# Reading substitutions in a minibinder against UDP-glycosyltransferase 73B4

The starting design was a 68-residue minibinder that laid a strand and two helices against a segment of the plant enzyme UDP-glycosyltransferase 73B4. All structures and binding outcomes here are computed predictions, with no affinity measurements behind them.

Target sequence: MASSQPHVVIFPYMAQGHTLPLLDLSKAFSGIGVKVTIITTPLNETSIQTYITKNHHIHLKVIPFPCVDDLPKGCENTSHLPSMDSLVPFLYATKGLQFHFQQVLQDMSNSDDEGLPLCVISDFFFGP

Starting binder: GPLYLEVDPLDPNLEVIRRLNFEVPSPAYFDDVIEEILKGLIEHQPDPAERARVAAAYERAAERRRRR

This is the structural model for those sequences.
């Protein structure tokens, strides 16, 4: 059965100051019956789930965070960085998320259960 | 303020539909942003059934604003 409610995808950049406004927007959409899918990564999942609590209109999809030689393990958010020396490797790693994100969108468009998203709202820099 | 992008999820190049700028959050502010997003989706949705579902969500957003 196709989705009976409007569906938006929200993909917050994993940086201090970027995530919470989009999580609050997600809650506001859910309050008017809009289904929200939030895209995140494994080490950001628990904190996001805790913030949005149990909400049947908001779903999380987890995509893998790229491995980069100059970025320590356990770094999937700017709050995880041990120093500013890791910032540039972090930025490169997050650009690699675009491919996995596109795959999630394709999977949603082919799925009867999840419904076709109407739009994506994100603070990532996408483009040529 | 932060710049957020609305993109077409079916575009393989993730083409930007519009740029959104969120100011300091408040319940009334999110109502404005949500209504603007939904209005744009109604305007550009060719499927009448989906357009009706988005319009219903828009009316729920407008009702929430009136309760403030």
């Amino acid at each position: 059965m196709a989705s009976s409610q409007p569906h938006v995808v929200i993909f917050p950049y994993m940086a201090q100051g970027h995530t919470l406004p989009l999580l609050d927007l997600s809650k506001a959409f859910s309050g008017i019956g809009v289904k929200v899918t939030i895209i995140t990564t494994p080490l950001n999942e628990t904190s996001i789930q805790t913030y949005i609590t149990k909400n049947h209109h908001i779903h999380l999809k987890v995509i893998p965070f790229p491995c980069v030689d100059d970025l320590p393990k356990g770094c999937e958010n700017t709050s995880h960085l041990p120093s500013m020396d890791s910032l540039v490797p972090f930025l490169y790693a997050t650009k690699g998320l675009q491919f996995h994100f596109q795959q999630v969108l394709q999977d949603m468009s082919n799925s009867d259960d999840e419904g076709l998203p109407l739009c994506v709202i994100s603070d990532f820099f996408f483009g040529p | 303020g932060p710049l957020y992008l609305e993109v077409d999820p079916l575009d393989p190049n993730l083409e930007v539909i519009r740029r959104l700028n969120f100011e300091v959050p408040s319940p009334a502010y999110f109502d404005d942003v949500i209504e603007e997003i939904l209005k744009g989706l109604i305007e550009h949705q060719p499927d009448p059934a989906e357009r009706a579902r988005v319009a219903a969500a828009y009316e729920r957003a407008a009702e929430r604003r009136r309760r403030r």

The binder's strand paired with a target strand, with backbone hydrogen bonds from binder L5 to target S122 and binder V7 to target V120. Its first helix covered target L25, A28, F29 and L118, while its second ran past target P6, L118 and I32. Each mutant was built on the best design so far, the incumbent, and compared with it.

## R60M

Binder R60, in the second helix, rested on target I32 and hydrogen-bonded to its backbone. When R60M was modeled, the complex was greatly destabilized. The mutant had no reliable placement, so it was dropped without any contacts to explain the size of the loss.

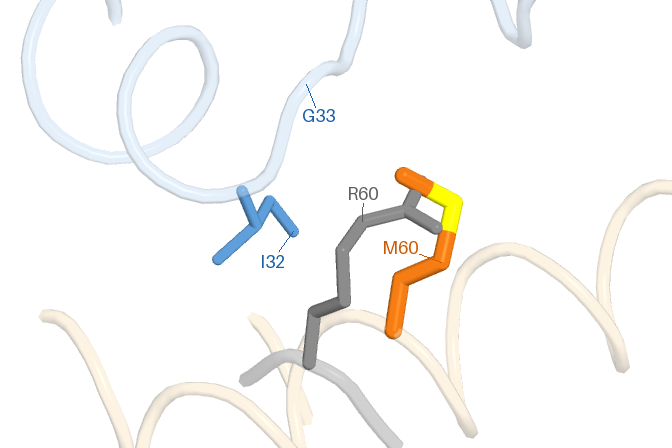
R60M near target I32 and G33, with the old side chain gray, the new one orange and target residues blue. Here and below, any dashes link polar atoms that lie close in one sampled model; a bond that most other predictions lack is treated as absent in the text.

## A57D

Binder A57, also in the second helix, only grazed target P6, I32 and V34. The A57D variant was predicted to bind much less strongly and was discarded. No dependable binding mode emerged, plausibly because a carboxylate would have to shed water among nonpolar side chains that offer nothing in return.

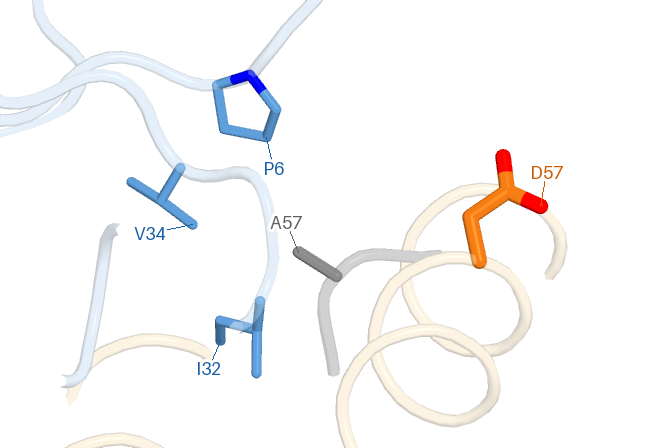
A57D laid onto the earlier design's pose, beside target P6, I32 and V34.

## I34L

From the first helix, binder I34 contacted target L25, A28 and F29. One would expect the I34L variant to bind more weakly than the incumbent, so isoleucine stayed. Leucine kept target A28 and F29 but traded L25 for I32, and binder P9 lost target L118 and C119. With the two isomers about equally hydrophobic, shape likely made the difference.

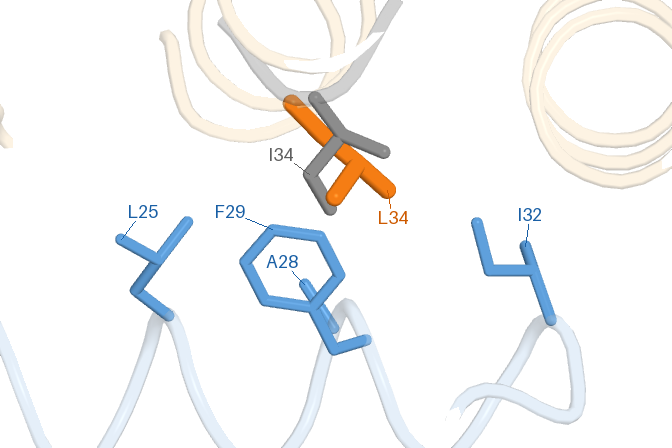
I34L among target L25, A28, F29 and I32.

## E6D

Binder E6 lay in the pairing strand, against target C119. As a result of E6D, predicted affinity decreased, and the substitution was rejected. The mutant's position was uncertain. Aspartate keeps the charge but is shorter and a poorer strand former, either of which might have hurt.

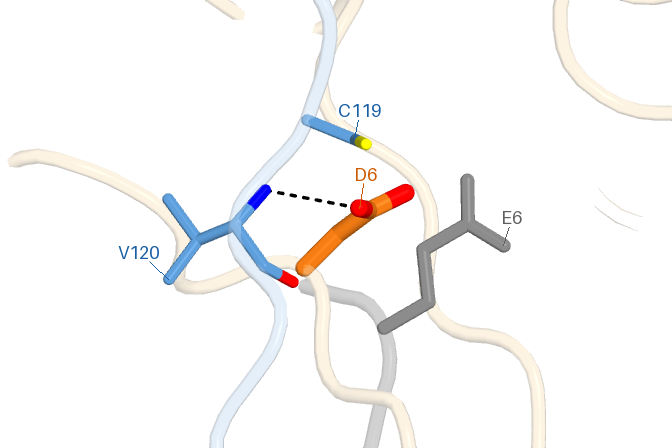
E6D next to target C119 and V120.

## R64F

Late in the second helix, binder R64 touched target A28 and I32 and hydrogen-bonded to the A28 backbone. When R64F was modeled, the complex was destabilized, so arginine remained. No trustworthy arrangement was found. A rigid ring with no hydrogen-bond donor may be a poor substitute for a flexible chain reaching toward backbone carbonyls.

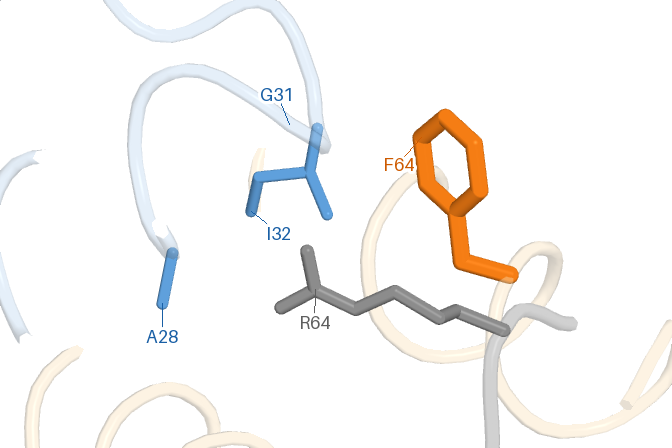
R64F near target A28, G31 and I32.

## E50M

Binder E50, early in the second helix, leaned on target L118. The E50M variant was predicted to bind more strongly, and it became the incumbent. Methionine kept target L118 and added P6, suggesting that a flexible nonpolar chain suited this hydrophobic patch better than a charge. Elsewhere, binder V33 gained target L25, and the hydrogen bond from binder R64 moved from target A28 to G31.

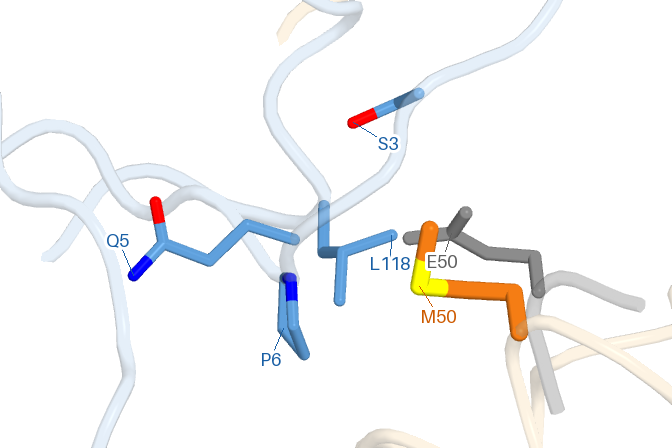
E50M with target S3, Q5, P6 and L118.

## A49E

Neighboring binder A49 had no lasting contact with the target. One would expect A49E to bind about as tightly as the E50M incumbent, which stayed in place. Glutamate made no steady contact either, so its charge presumably remained in solvent.

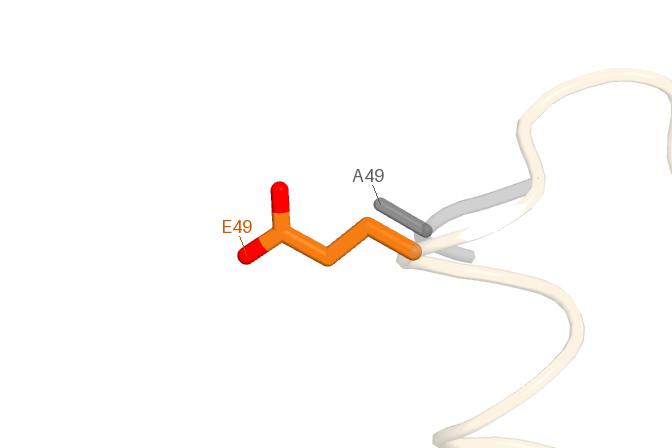
A49E, with no target residue close enough to be drawn.

## I37V

In the first helix, binder I37 met target F29 and I121. With I37V, predicted affinity roughly held, and the substitution was not adopted. Valine reached the same residues, so a smaller branched hydrophobe apparently sufficed.

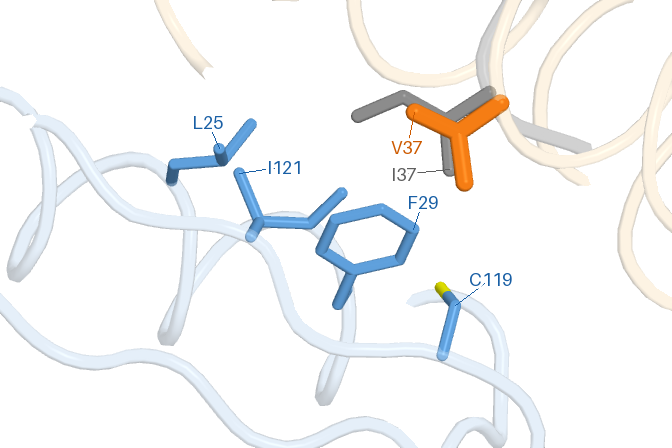
I37V with target L25, F29, C119 and I121.

## L14F

Binder L14, in the loop after the strand, contacted target Q98, F101 and Q102. When L14F was modeled, the complex was essentially unaffected, and leucine was retained. Phenylalanine kept target Q102 and reached L105, giving up Q98 and F101. The larger side chain seems to have exchanged one patch for a comparable one.

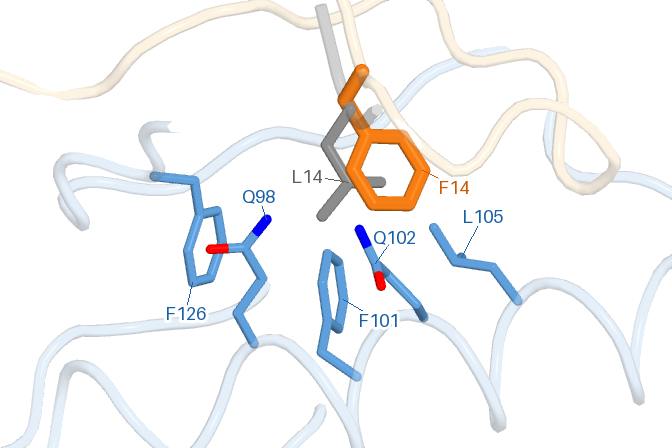
L14F beside target Q98, F101, Q102, L105 and F126.

## Y4W

Near the start of the strand, binder Y4 lay against target L22, I121 and D123. The Y4W variant was predicted to bind about as strongly, leaving the incumbent unchanged. Tryptophan retained only target I121, which hints that the other tyrosine contacts contributed little.

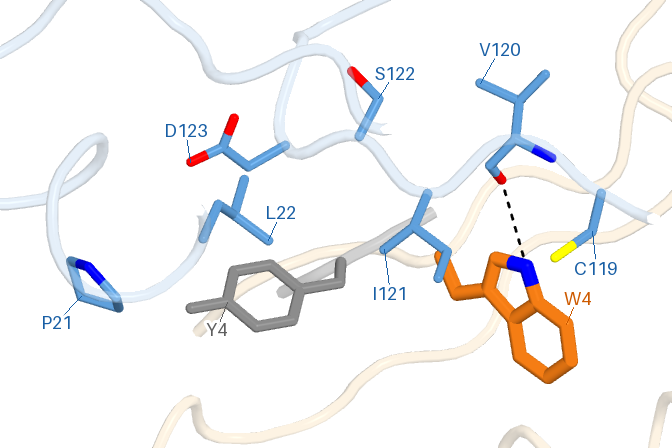
Y4W near target L22, I121 and D123.

## R53A

Binder R53, in the second helix, touched target P6. One would expect R53A to bind about as tightly as the incumbent, and it was not carried forward. Alanine still reached target P6, and binder M50 picked up target Q5. The long charged portion of arginine looked dispensable.

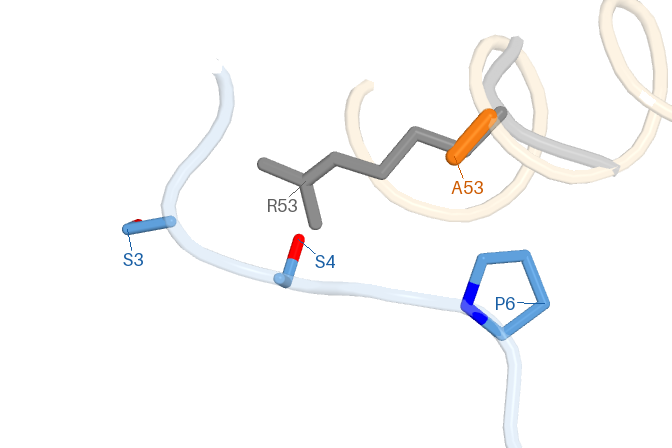
R53A near target S3, S4 and P6.

## Y4L

This substitution put an aliphatic side chain where binder Y4 met target L22, I121 and D123. After Y4L, predicted affinity held about level, so tyrosine stayed. Leucine made no consistent contact, the binder shifted, and the backbone bond from binder V7 to target V120 disappeared. The contacts do not explain why this cost so little, although the strand may have had more than one workable placement.

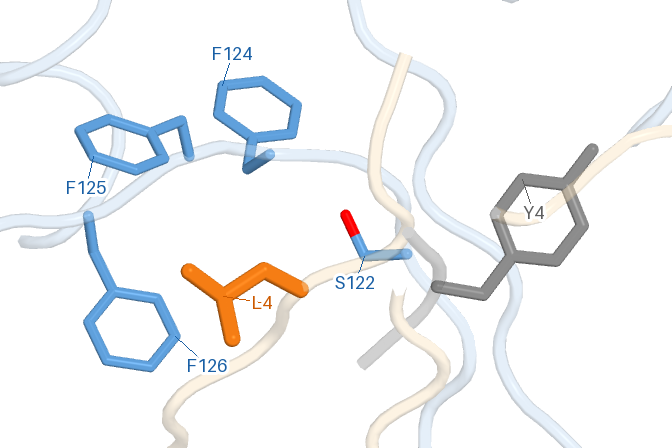
Y4L, with the old binder laid onto the new pose, near target S122, F124, F125 and F126.

## L41F

Binder L41, in the first helix, sat against target L118 and C119. When L41F was modeled, the complex was destabilized, and the mutant was set aside. Phenylalanine kept only target L118, while binder V7 lost its backbone bond to target V120 and binder P9 lost target C119. The ring may have been too bulky this close to the paired strands.

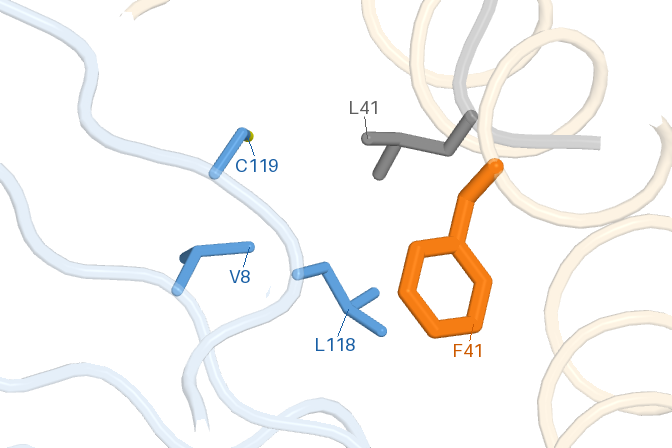
L41F with target V8, L118 and C119.

## V54E

In the second helix, binder V54 rested on target P6. The V54E variant was predicted to bind far less strongly and was rejected. It could not be placed with any certainty. As with A57D one turn away, the likely problem was a negative charge pushed against nonpolar surface.

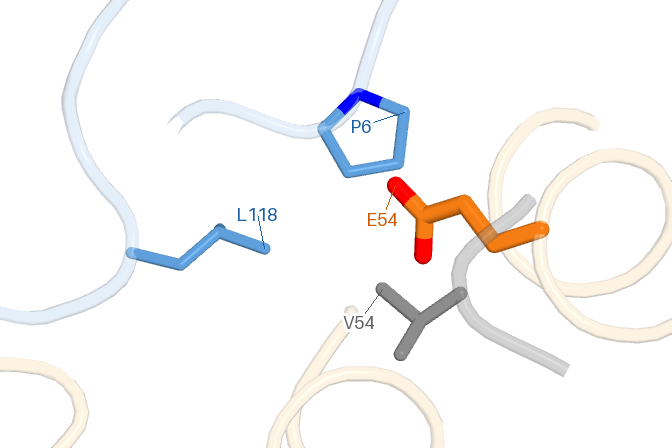
V54E laid onto the earlier design's pose, near target P6 and L118.

## R60E

Binder R60 still contacted target I32 and hydrogen-bonded to its backbone. One would expect the charge-reversed R60E variant to bind about as tightly as the incumbent, so arginine was kept. Glutamate stayed against target I32 without the hydrogen bond, implying that neither that bond nor the positive charge was essential.

Why methionine fared so much worse remains unclear. This position may prefer a polar tip, but R60M was also tested before E50M was present.

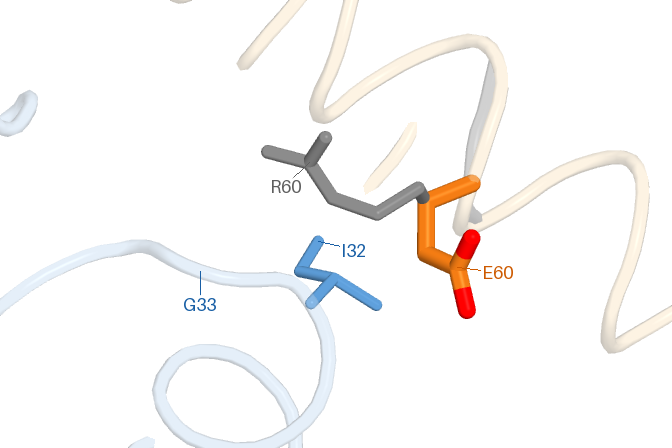
R60E beside target I32 and G33.

## R64K

In the incumbent, binder R64 touched target G31 and hydrogen-bonded to its backbone. With R64K, predicted affinity was largely maintained, and the incumbent stood. Lysine preserved the bond and leaned on target I32. Taken with R64F, this suggests a preference for a long, flexible hydrogen-bond donor.

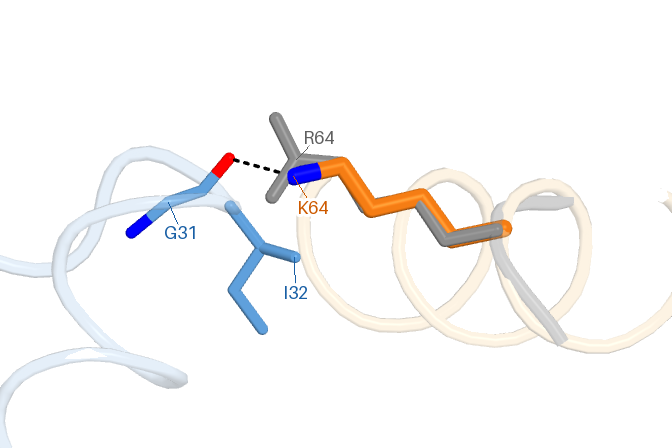
R64K beside target G31 and I32.

## P9L

Binder P9, late in the strand, nestled against target L105, P117, L118 and C119. When P9L was modeled, the complex was greatly stabilized, and E50M+P9L became the incumbent.

Leucine itself only brushed target L118 and C119, but the binder shifted and its strand changed register. Binder E6 replaced L5 as the backbone partner of target S122, while binder D8 paired with target V120 and binder L10 with target L118. Binder L5 now lay against target I121, and binder L3 against target D123. Proline lacks a backbone NH and restricts the chain, so removing it probably allowed a longer, more regular pairing.

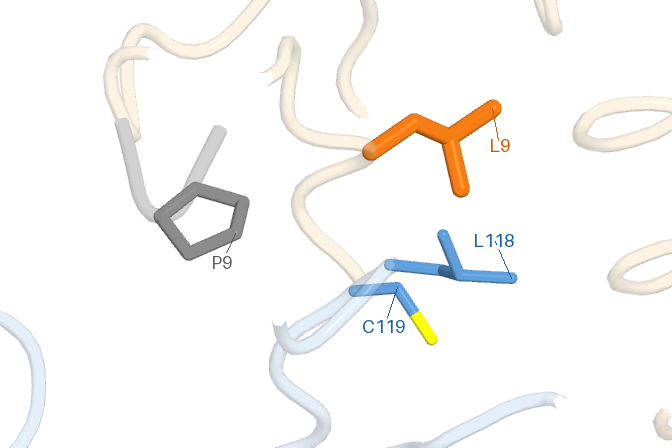
P9L, with the old binder laid onto the new pose, near target L118 and C119.

## L5H

In the new register, binder L5 contacted target I121 and D123. The L5H variant was predicted to bind less strongly, so leucine remained. Histidine met target P21 and L22 instead, and binder L3 left target D123 for H18. The more polar ring likely could not replace leucine's hydrophobic fit against target I121.

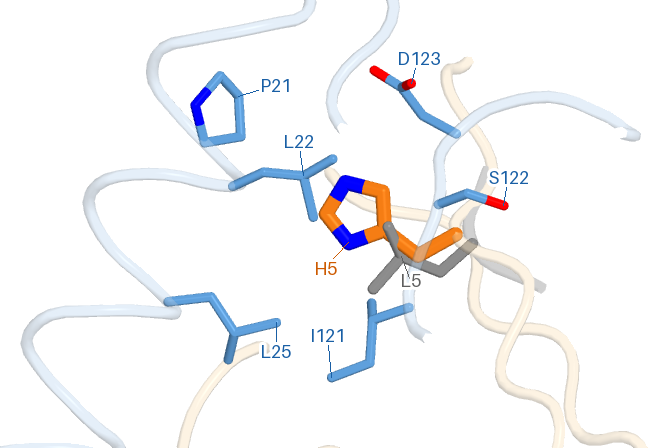
L5H among target P21, L22, L25, I121, S122 and D123.

## R53K

Binder R53 now touched target S4 and P6 and hydrogen-bonded to the S4 backbone. One would expect R53K to bind about as tightly as the incumbent, and it was not adopted. Lysine kept target P6 and bonded to the backbone of target A2 and S4. Since alanine had also been tolerated, bonds to this presumably mobile target terminus seem to add little.

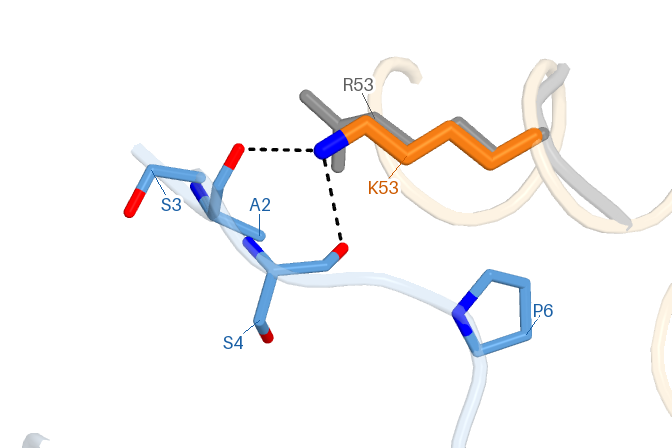
R53K near target A2, S3, S4 and P6.

## The best design and what the target favors

The best design overall was E50M+P9L, predicted to bind far better than the start and with a confidently modeled interface.

Final binder: GPLYLEVDLLDPNLEVIRRLNFEVPSPAYFDDVIEEILKGLIEHQPDPAMRARVAAAYERAAERRRRR

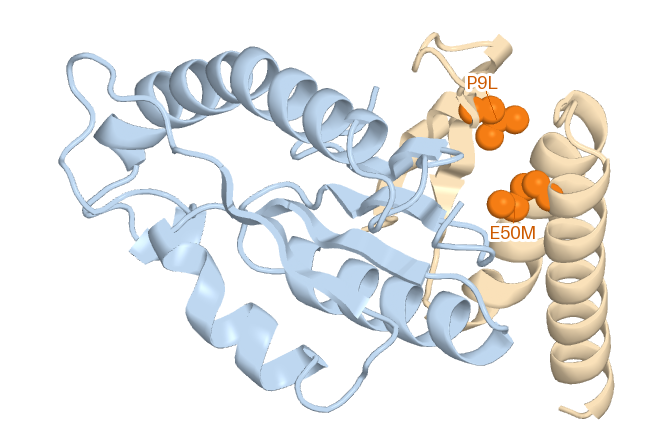
The whole final complex, with the target pale blue, the binder pale orange and the side chains that differ from the start as orange spheres.

The predictions favor a binder strand that pairs with target L118, V120 and S122 through the backbone at binder positions 10, 8 and 6, with leucine rather than proline at 9. They also favor leucine over histidine at binder 5, against target I121. Glutamate beat aspartate at binder 6, though only the original register was tested.

On the first helix, aliphatic shape appears to matter. The models prefer binder I34 over leucine against target L25, A28 and F29, and binder L41 over phenylalanine against target L118 and C119. On the second helix, they favor a nonpolar face toward target P6 and L118, with methionine at binder 50, valine at 54 and alanine at 57. Near target G31 and I32, charged side chains fared best: arginine or glutamate at binder 60, and arginine or lysine at 64.

Binder positions 4, 14, 37, 49 and 53 tolerated the substitutions tried. The predictions argue most strongly against proline at binder 9, acidic residues at 54 and 57, and, in the starting background at least, methionine at 60.